Engineer: The target is a DivIVA domain-containing protein from Catellatospora.

Target sequence: MHPRPNFTVVLRGFDRTEVDALLDKVSRGELNLAGGTVFDFTVVLRGYDREQVNAYLGRLAAPDAADGP

Starting nanobody, numbered sequentially along the chain: QVQLQESGGGLVQAGGSLTLSCAVSGLTSSLAYVGWFRQAPGKEREFVAAINWIIGKTYYTDSVKGRFTISRDNAKNTVFLQMNSLKPEDTAVYYCAATGNLDTSALYRANAYDYWGQGTQVTVSS

In silico complex, binder last:
Amino acid sequence: MHPRPNFTVVLRGFDRTEVDALLDKVSRGELNLAGGTVFDFTVVLRGYDREQVNAYLGRLAAPDAADGP
Amino acid sequence: QVQLQESGGGLVQAGGSLTLSCAVSGLTSSLAYVGWFRQAPGKEREFVAAINWIIGKTYYTDSVKGRFTISRDNAKNTVFLQMNSLKPEDTAVYYCAATGNLDTSALYRANAYDYWGQGTQVTVSS
Repeated sequence: MHPRPNFTVVLRGFDRTEVDALLDKVSRGELNLAGGTVFDFTVVLRGYDREQVNAYLGRLAAPDAADGP
Repeated sequence: QVQLQESGGGLVQAGGSLTLSCAVSGLTSSLAYVGWFRQAPGKEREFVAAINWIIGKTYYTDSVKGRFTISRDNAKNTVFLQMNSLKPEDTAVYYCAATGNLDTSALYRANAYDYWGQGTQVTVSS
């Protein structure tokens, strides 16, 4: 299991509400990211750093992340 | 094992407004998109709008942008389509549809949706 990072807020980042909604479902065990699911987050003026979000989601989707529910 | 029930259709004059509702029940935690398609006589079903069930992002076909708004009430598992500035070309049977397929390219295609309501008629008179 990978600890949830404090994502940096940057110009033209992913919508924070959308990212938070996804991660909340994952943390409750309601959604499994294994299999490389890609989400089409809205890019907004002040949002989460897209590389940080994508990297974190990539770690959650990796096979060893399946240990973590 | 998802059930969809549309309501709110009817006859309205051009320039008018109408709100469609879709009650979503059953195994709703498996859903990725819920949306609206429409079918005019003699035409194929076409995408109107959808909402990502997980992140809440909304999607619209170009001809309805700025006129239609899709939304959901999470407490009731109800999806709404607010239709403003209606035109005669909006006349169609409107279907609520749902899919568990998270691939974004799938949300626009009727054949990607596994669950369908029975449809509700919207008629816009000139």

Analyst: All structures and outcomes here are computed rather than measured, with each effect based on how a predicted interface scores.

Engineer: What comes of changing the binder's isoleucine 55 to tyrosine and threonine 104 to valine?

Analyst: The modelled interface improves greatly, and this mutant becomes the incumbent, the design that further substitutions build on. The starting nanobody has no reliable placement on the target. Now Tyr55 in CDR2 rests against the target's Glu18 and Phe41, while Val104 in CDR3 meets Val38 and Asp40 and forms a main-chain hydrogen bond with the backbone of Val38. An aromatic ring and a strand-favoring valine plausibly suit these sites, but neither can be credited alone.

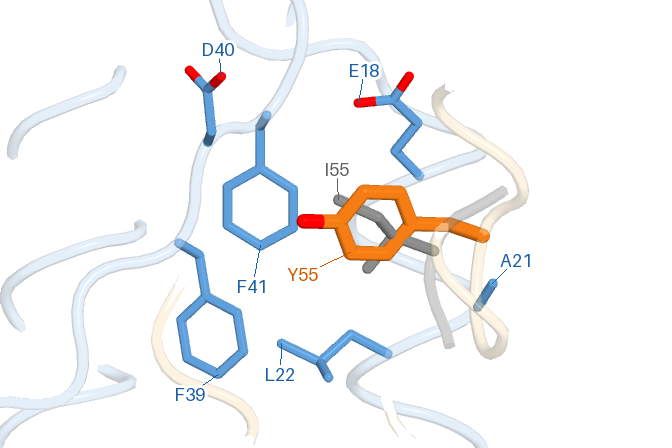
Isoleucine 55 to tyrosine near target Glu18, Phe39, Asp40 and Phe41, with the old side chain gray, the new one orange and target residues blue. Each close-up shows one of several predicted models, with close polar atoms joined by dashes; only those that persist from model to model count as bonds in the text.

Engineer: And lysine 57 to histidine, in CDR2?

Analyst: It ranks higher and is carried forward. Lys57 concentrates on the target's Asp40, with a salt bridge and a hydrogen bond to its backbone. His57 keeps the backbone bond, hydrogen bonds to Glu18 and Thr42, and lies against Phe41. The binder's Tyr33, Asn52 and Tyr55 also gain hydrogen bonds to Asp40. This wider network seems to outweigh the lost salt bridge.

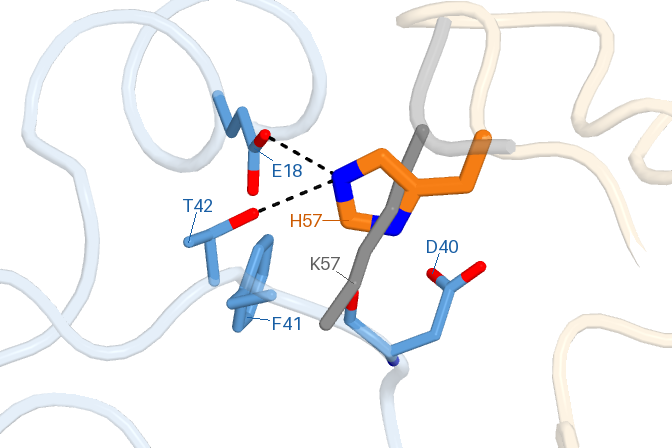
Lysine 57 to histidine, with target Glu18, Asp40, Phe41 and Thr42.

Engineer: How does aspartate 103 to asparagine fare?

Analyst: It is computed to be strongly unfavorable. Asp103 in CDR3 sits against the target's loop residues Thr37 and Val38, whereas Asn103 only grazes them and Gly36. The side chains are similar in size, so the charge may help position CDR3, though no salt bridge explains so large an effect.

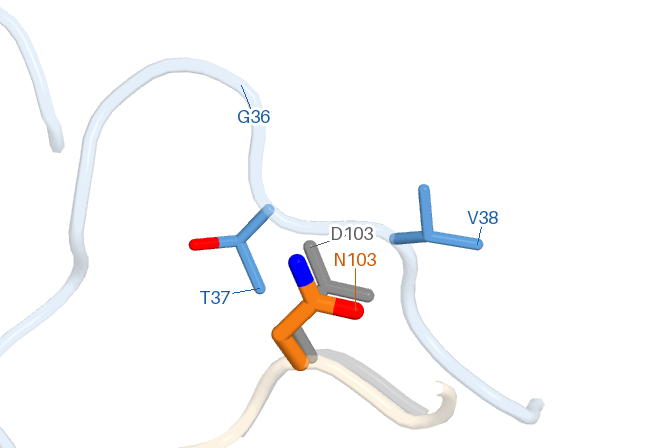
Aspartate 103 to asparagine, with target Gly36, Thr37 and Val38.

Engineer: What about leucine 31 to alanine with isoleucine 54 to valine?

Analyst: That mutant ranks far lower and cannot be placed with confidence. In the incumbent, Ile54 in CDR2 nestles among the target's Ala21, Leu22, Lys25 and Leu31, while the binder's own Leu31, in CDR1, just brushes target Leu31. Both substitutions remove hydrophobic bulk, which may leave this patch underfilled, but their effects cannot be separated.

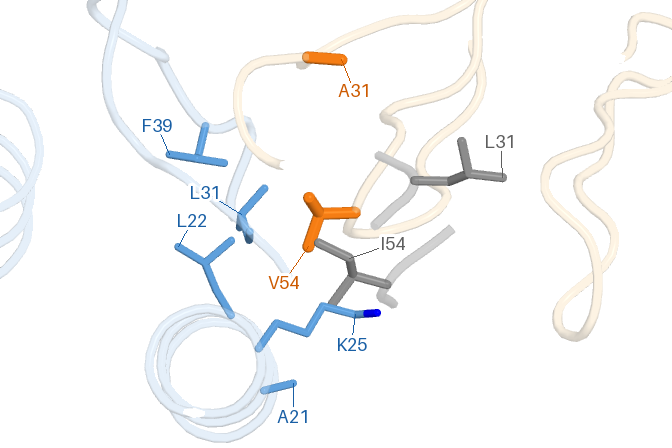
Isoleucine 54 to valine and leucine 31 to alanine, with target Ala21, Leu22, Lys25, Leu31 and Phe39.

Engineer: Suppose we change tyrosine 55 to isoleucine, aspartate 103 to asparagine and serine 105 to leucine.

Analyst: The modelled interface deteriorates sharply. Ile55 still touches the target's Glu18 but trades Asp40 and Phe41 for Phe39, and the binder's Tyr33 and Asn52 lose their hydrogen bonds to Asp40. In CDR3, Asn103 keeps Val38 but leaves Thr37, and Leu105 skims Val38 where serine has no stable partner. Asn103 is already costly alone, so the loss cannot be assigned simply to position 55.

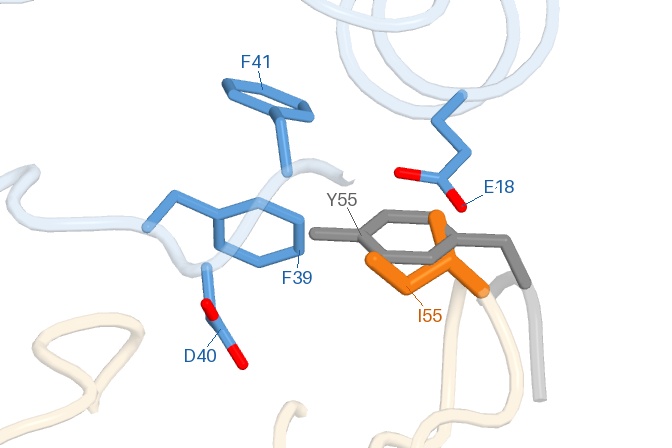
Tyrosine 55 to isoleucine, with target Glu18, Phe39, Asp40 and Phe41.

Engineer: What does serine 29 to glutamate do?

Analyst: It underperforms in silico. Ser29 in CDR1 makes a backbone hydrogen bond to the target's Lys25 and lies against Glu30. In this mutant, Glu29 holds no lasting contact. Glutamate could make the same backbone bond, so the reason for its loss is unclear.

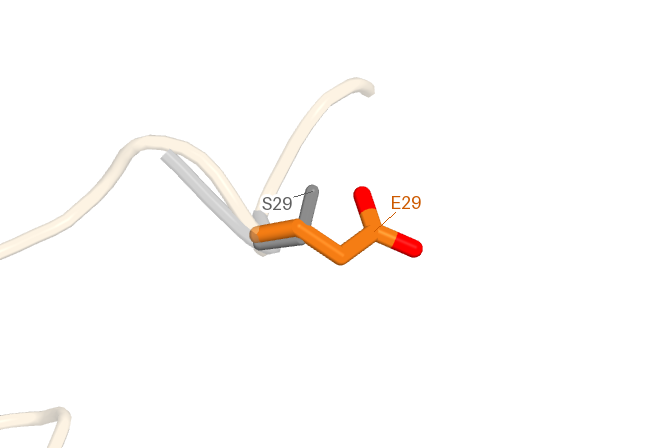
Serine 29 to glutamate, with the old binder laid onto the new pose and no target residue close enough to draw.

Engineer: And serine 30 to arginine together with aspartate 103 to tyrosine?

Analyst: The pair is far inferior by the score. Ser30 in CDR1 lightly touches the target's Glu30 and Leu31, and Asp103 rests on Thr37 and Val38. With both enlarged, no dependable binding geometry emerges. Crowding or the lost negative charge at 103 might be responsible.

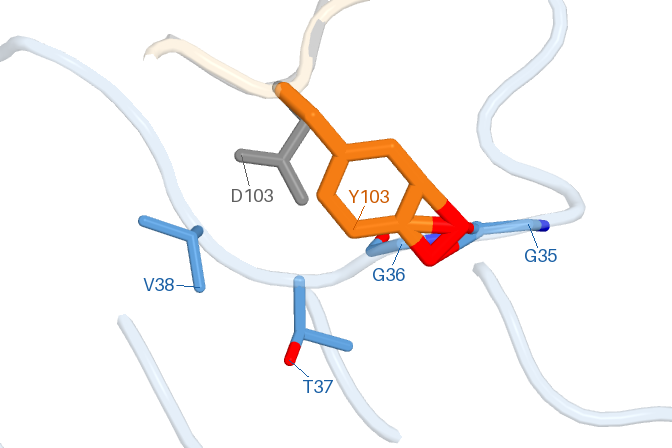
Aspartate 103 to tyrosine, with target Gly35, Gly36, Thr37 and Val38.

Engineer: How about tyrosine 33 to histidine, tyrosine 55 to phenylalanine and leucine 102 to glutamate?

Analyst: Together they are computed to be highly unfavorable. His33 in CDR1 loses tyrosine's hydrogen bond to the target's Asp40. Phe55 contacts Glu18, Leu22 and Phe41 but has no hydroxyl to offer Asp40. In CDR3, Leu102 lies against the target's Leu31 and Phe39, whereas Glu102 puts a charge beside Leu22 and Phe39, probably a poor match for such oily neighbors. Any of these could contribute, and a new bond from His57 to Asp40 does not compensate.

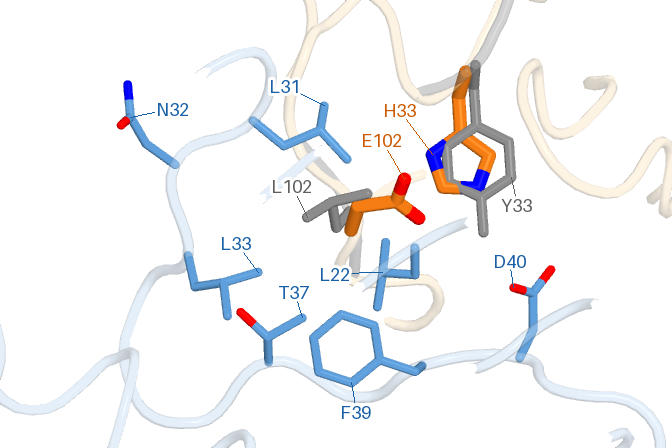
Leucine 102 to glutamate and tyrosine 33 to histidine, with target Leu22, Leu31, Phe39 and Asp40.

Engineer: What happens with tyrosine 55 to isoleucine alone?

Analyst: It ranks far lower than the incumbent. Ile55 again leaves the target's Asp40 and Phe41 for Phe39. The binder's Tyr33 and Asn52 lose their hydrogen bonds to Asp40, and Tyr59 no longer presses against it. Added packing against the target's Phe39 and Leu33 is not enough, which suggests that the tyrosine helps organize its neighbors around Asp40.

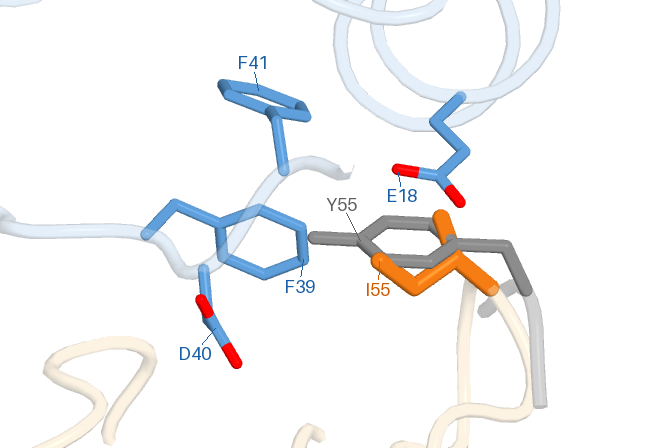
Tyrosine 55 to isoleucine, beside target Glu18, Phe39, Asp40 and Phe41.

Engineer: What is the effect of histidine 57 to lysine, asparagine 101 to serine and aspartate 103 to tyrosine?

Analyst: The mutant is much inferior by the score, and where it sits on the target is unclear. It gives up His57, which reaches the target's Glu18, Asp40, Phe41 and Thr42, and Asp103, which meets Thr37 and Val38. Asn101 in CDR3 has no persistent contact to lose. Earlier mutants point to positions 57 and 103 as likely causes, though neither is isolated here.

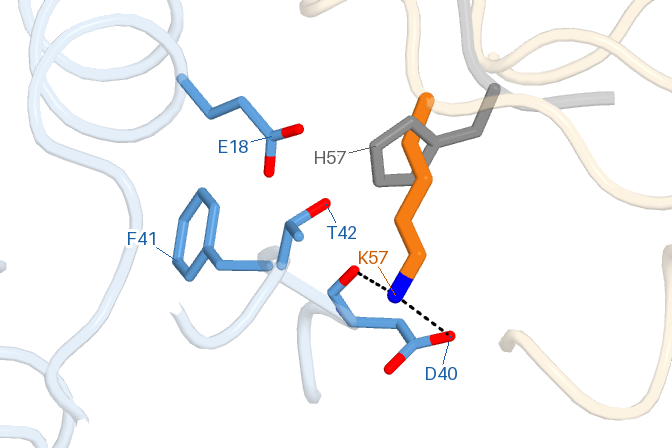
Histidine 57 to lysine, with target Glu18, Asp40, Phe41 and Thr42.

Engineer: And tyrosine 33 to asparagine?

Analyst: The modelled interface deteriorates. Tyr33 hydrogen bonds to the target's Asp40, while Asn33 makes no consistent contact, probably because it is too short. The binder's Asn52 and Tyr55 lose their bonds to Asp40 as well, so these interactions appear to depend on one another.

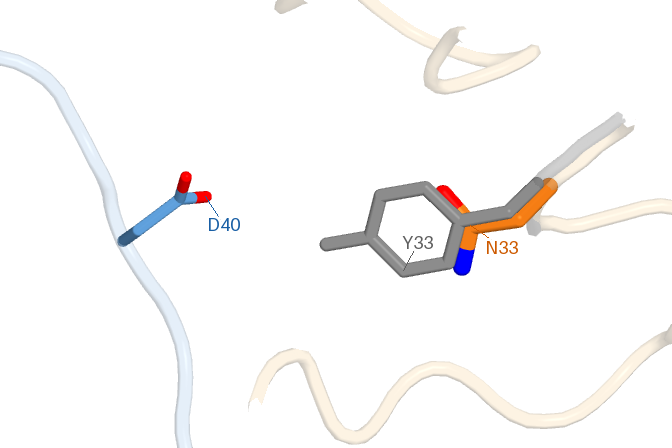
Tyrosine 33 to asparagine, with target Asp40.

Engineer: What about asparagine 52 to phenylalanine, tyrosine 55 to phenylalanine and aspartate 103 to glycine?

Analyst: This mutant underperforms heavily in silico, and its position on the target becomes uncertain. The phenylalanines in CDR2 lack the polar groups with which Asn52 and Tyr55 can bond to the target's Asp40. Gly103 has no side chain to set against Thr37 and Val38 and may loosen CDR3. The share of each is unknown.

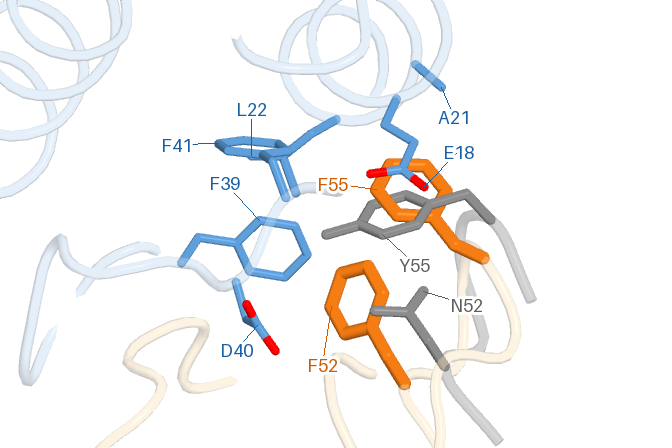
Tyrosine 55 to phenylalanine and asparagine 52 to phenylalanine, with target Glu18, Phe39, Asp40 and Phe41.

Engineer: How does isoleucine 54 to aspartate compare?

Analyst: By the score, it is greatly inferior. Asp54 forms a salt bridge with the target's Lys25 but gives up isoleucine's contacts with Ala21, Leu22 and Leu31. Nearby, the binder's Tyr55 shifts its hydrogen bond from Asp40 to the backbone of Glu18. This patch apparently needs hydrophobic coverage more than a charge pair.

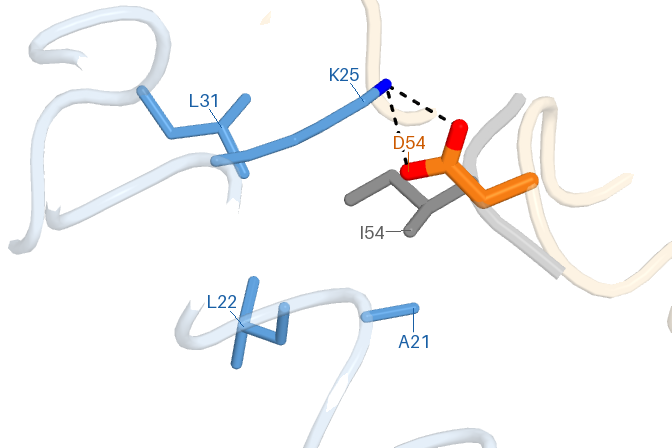
Isoleucine 54 to aspartate, with target Ala21, Leu22, Lys25 and Leu31.

Engineer: And serine 29 to glutamate, tyrosine 59 to histidine and serine 105 to leucine?

Analyst: The combination outperforms the incumbent in silico and replaces it. Here Glu29 keeps serine's contacts with the target's Lys25 and Glu30. His59 in CDR2 preserves tyrosine's hydrogen bond to Asp40 without its packing, and Leu105 adds a hydrophobic contact with Val38. Around Asp40, the binder's Tyr33 gains packing, His57 gains a hydrogen bond, and Tyr55 now bonds to the backbone. Since Glu29 alone ranks lower, the gain may come from His59, Leu105 or the combination.

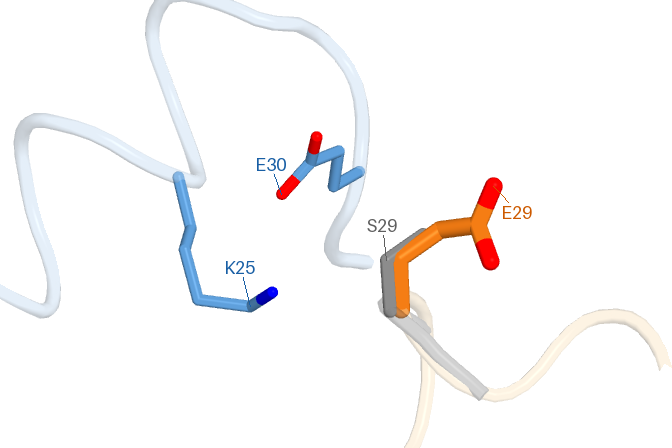
Serine 29 to glutamate, with target Lys25 and Glu30.

Engineer: What follows from histidine 59 to proline and leucine 105 to proline?

Analyst: The modelled interface deteriorates severely, leaving no trustworthy placement. Proline cannot supply His59's hydrogen bond to the target's Asp40 and lacks Leu105's reach toward Val38. Its ring also restricts the backbone, which could distort either binder loop.

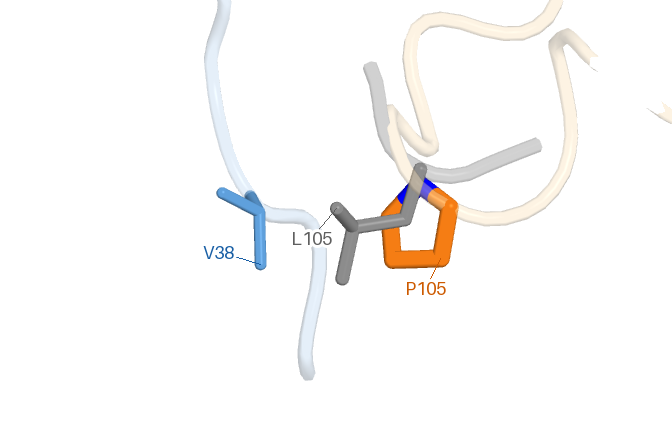
Leucine 105 to proline beside target Val38, with the mutant laid onto the earlier design's pose.

Engineer: And tyrosine 33 to tryptophan, isoleucine 54 to proline and histidine 59 to leucine?

Analyst: That mutant ranks far lower, with no convincing arrangement on the target. It replaces Tyr33 and His59, both hydrogen-bond partners of the target's Asp40, along with Ile54, which covers the patch around Leu22. Both the polar and the hydrophobic contacts may suffer, but no single cause is isolated.

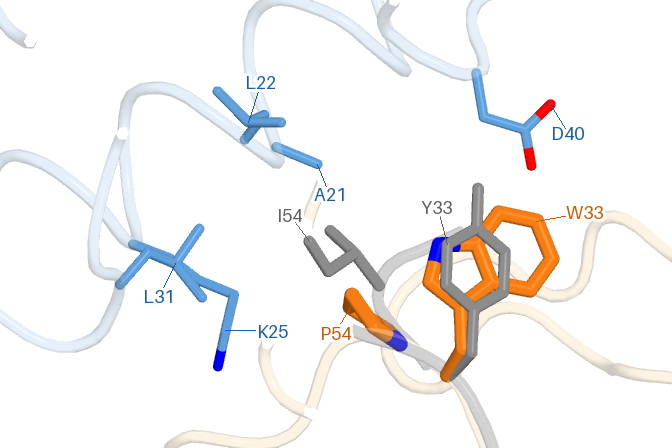
Isoleucine 54 to proline and tyrosine 33 to tryptophan, laid onto the earlier design's pose, with target Ala21, Leu22, Lys25, Leu31 and Asp40.

Engineer: Which design is best overall?

Analyst: The incumbent, carrying Glu29, Tyr55, His57, His59, Val104 and Leu105. It ranks far higher than the start, and its interface is predicted with confidence.

Its sequence is: QVQLQESGGGLVQAGGSLTLSCAVSGLTESLAYVGWFRQAPGKEREFVAAINWIYGHTHYTDSVKGRFTISRDNAKNTVFLQMNSLKPEDTAVYYCAATGNLDVLALYRANAYDYWGQGTQVTVSS

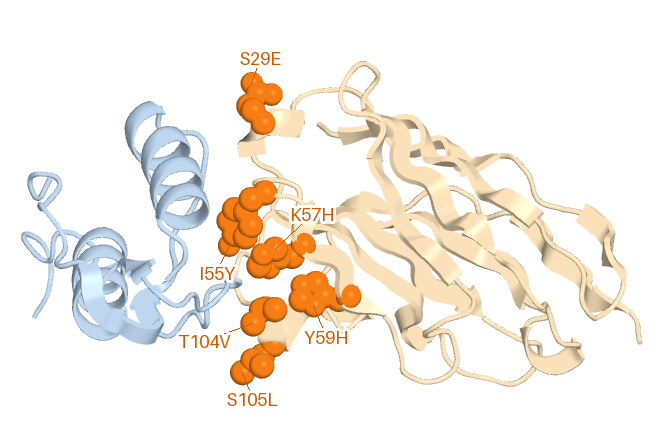
The whole final complex, with the target pale blue, the binder pale orange and side chains that differ from the start as orange spheres.

Engineer: What does this target want from a binder?

Analyst: The predictions favor surrounding the target's Asp40 with hydrogen-bonding side chains: Tyr33, Asn52, Tyr55, His57 and His59, with the rings at 55 and 57 also meeting Glu18 and Phe41. They favor hydrophobic residues at binder position 54, against Ala21, Leu22 and Leu31, and probably at 102, against Leu31 and Phe39. Along the target loop around Val38, they favor Asp103, backbone pairing through Val104, and perhaps leucine at 105.

They argue against a negative charge at 54, isoleucine at 55, a short side chain at 33, and even the conservative asparagine at 103. Glutamate at 102 and prolines at contact positions also look worth avoiding, though that evidence comes only from combined substitutions.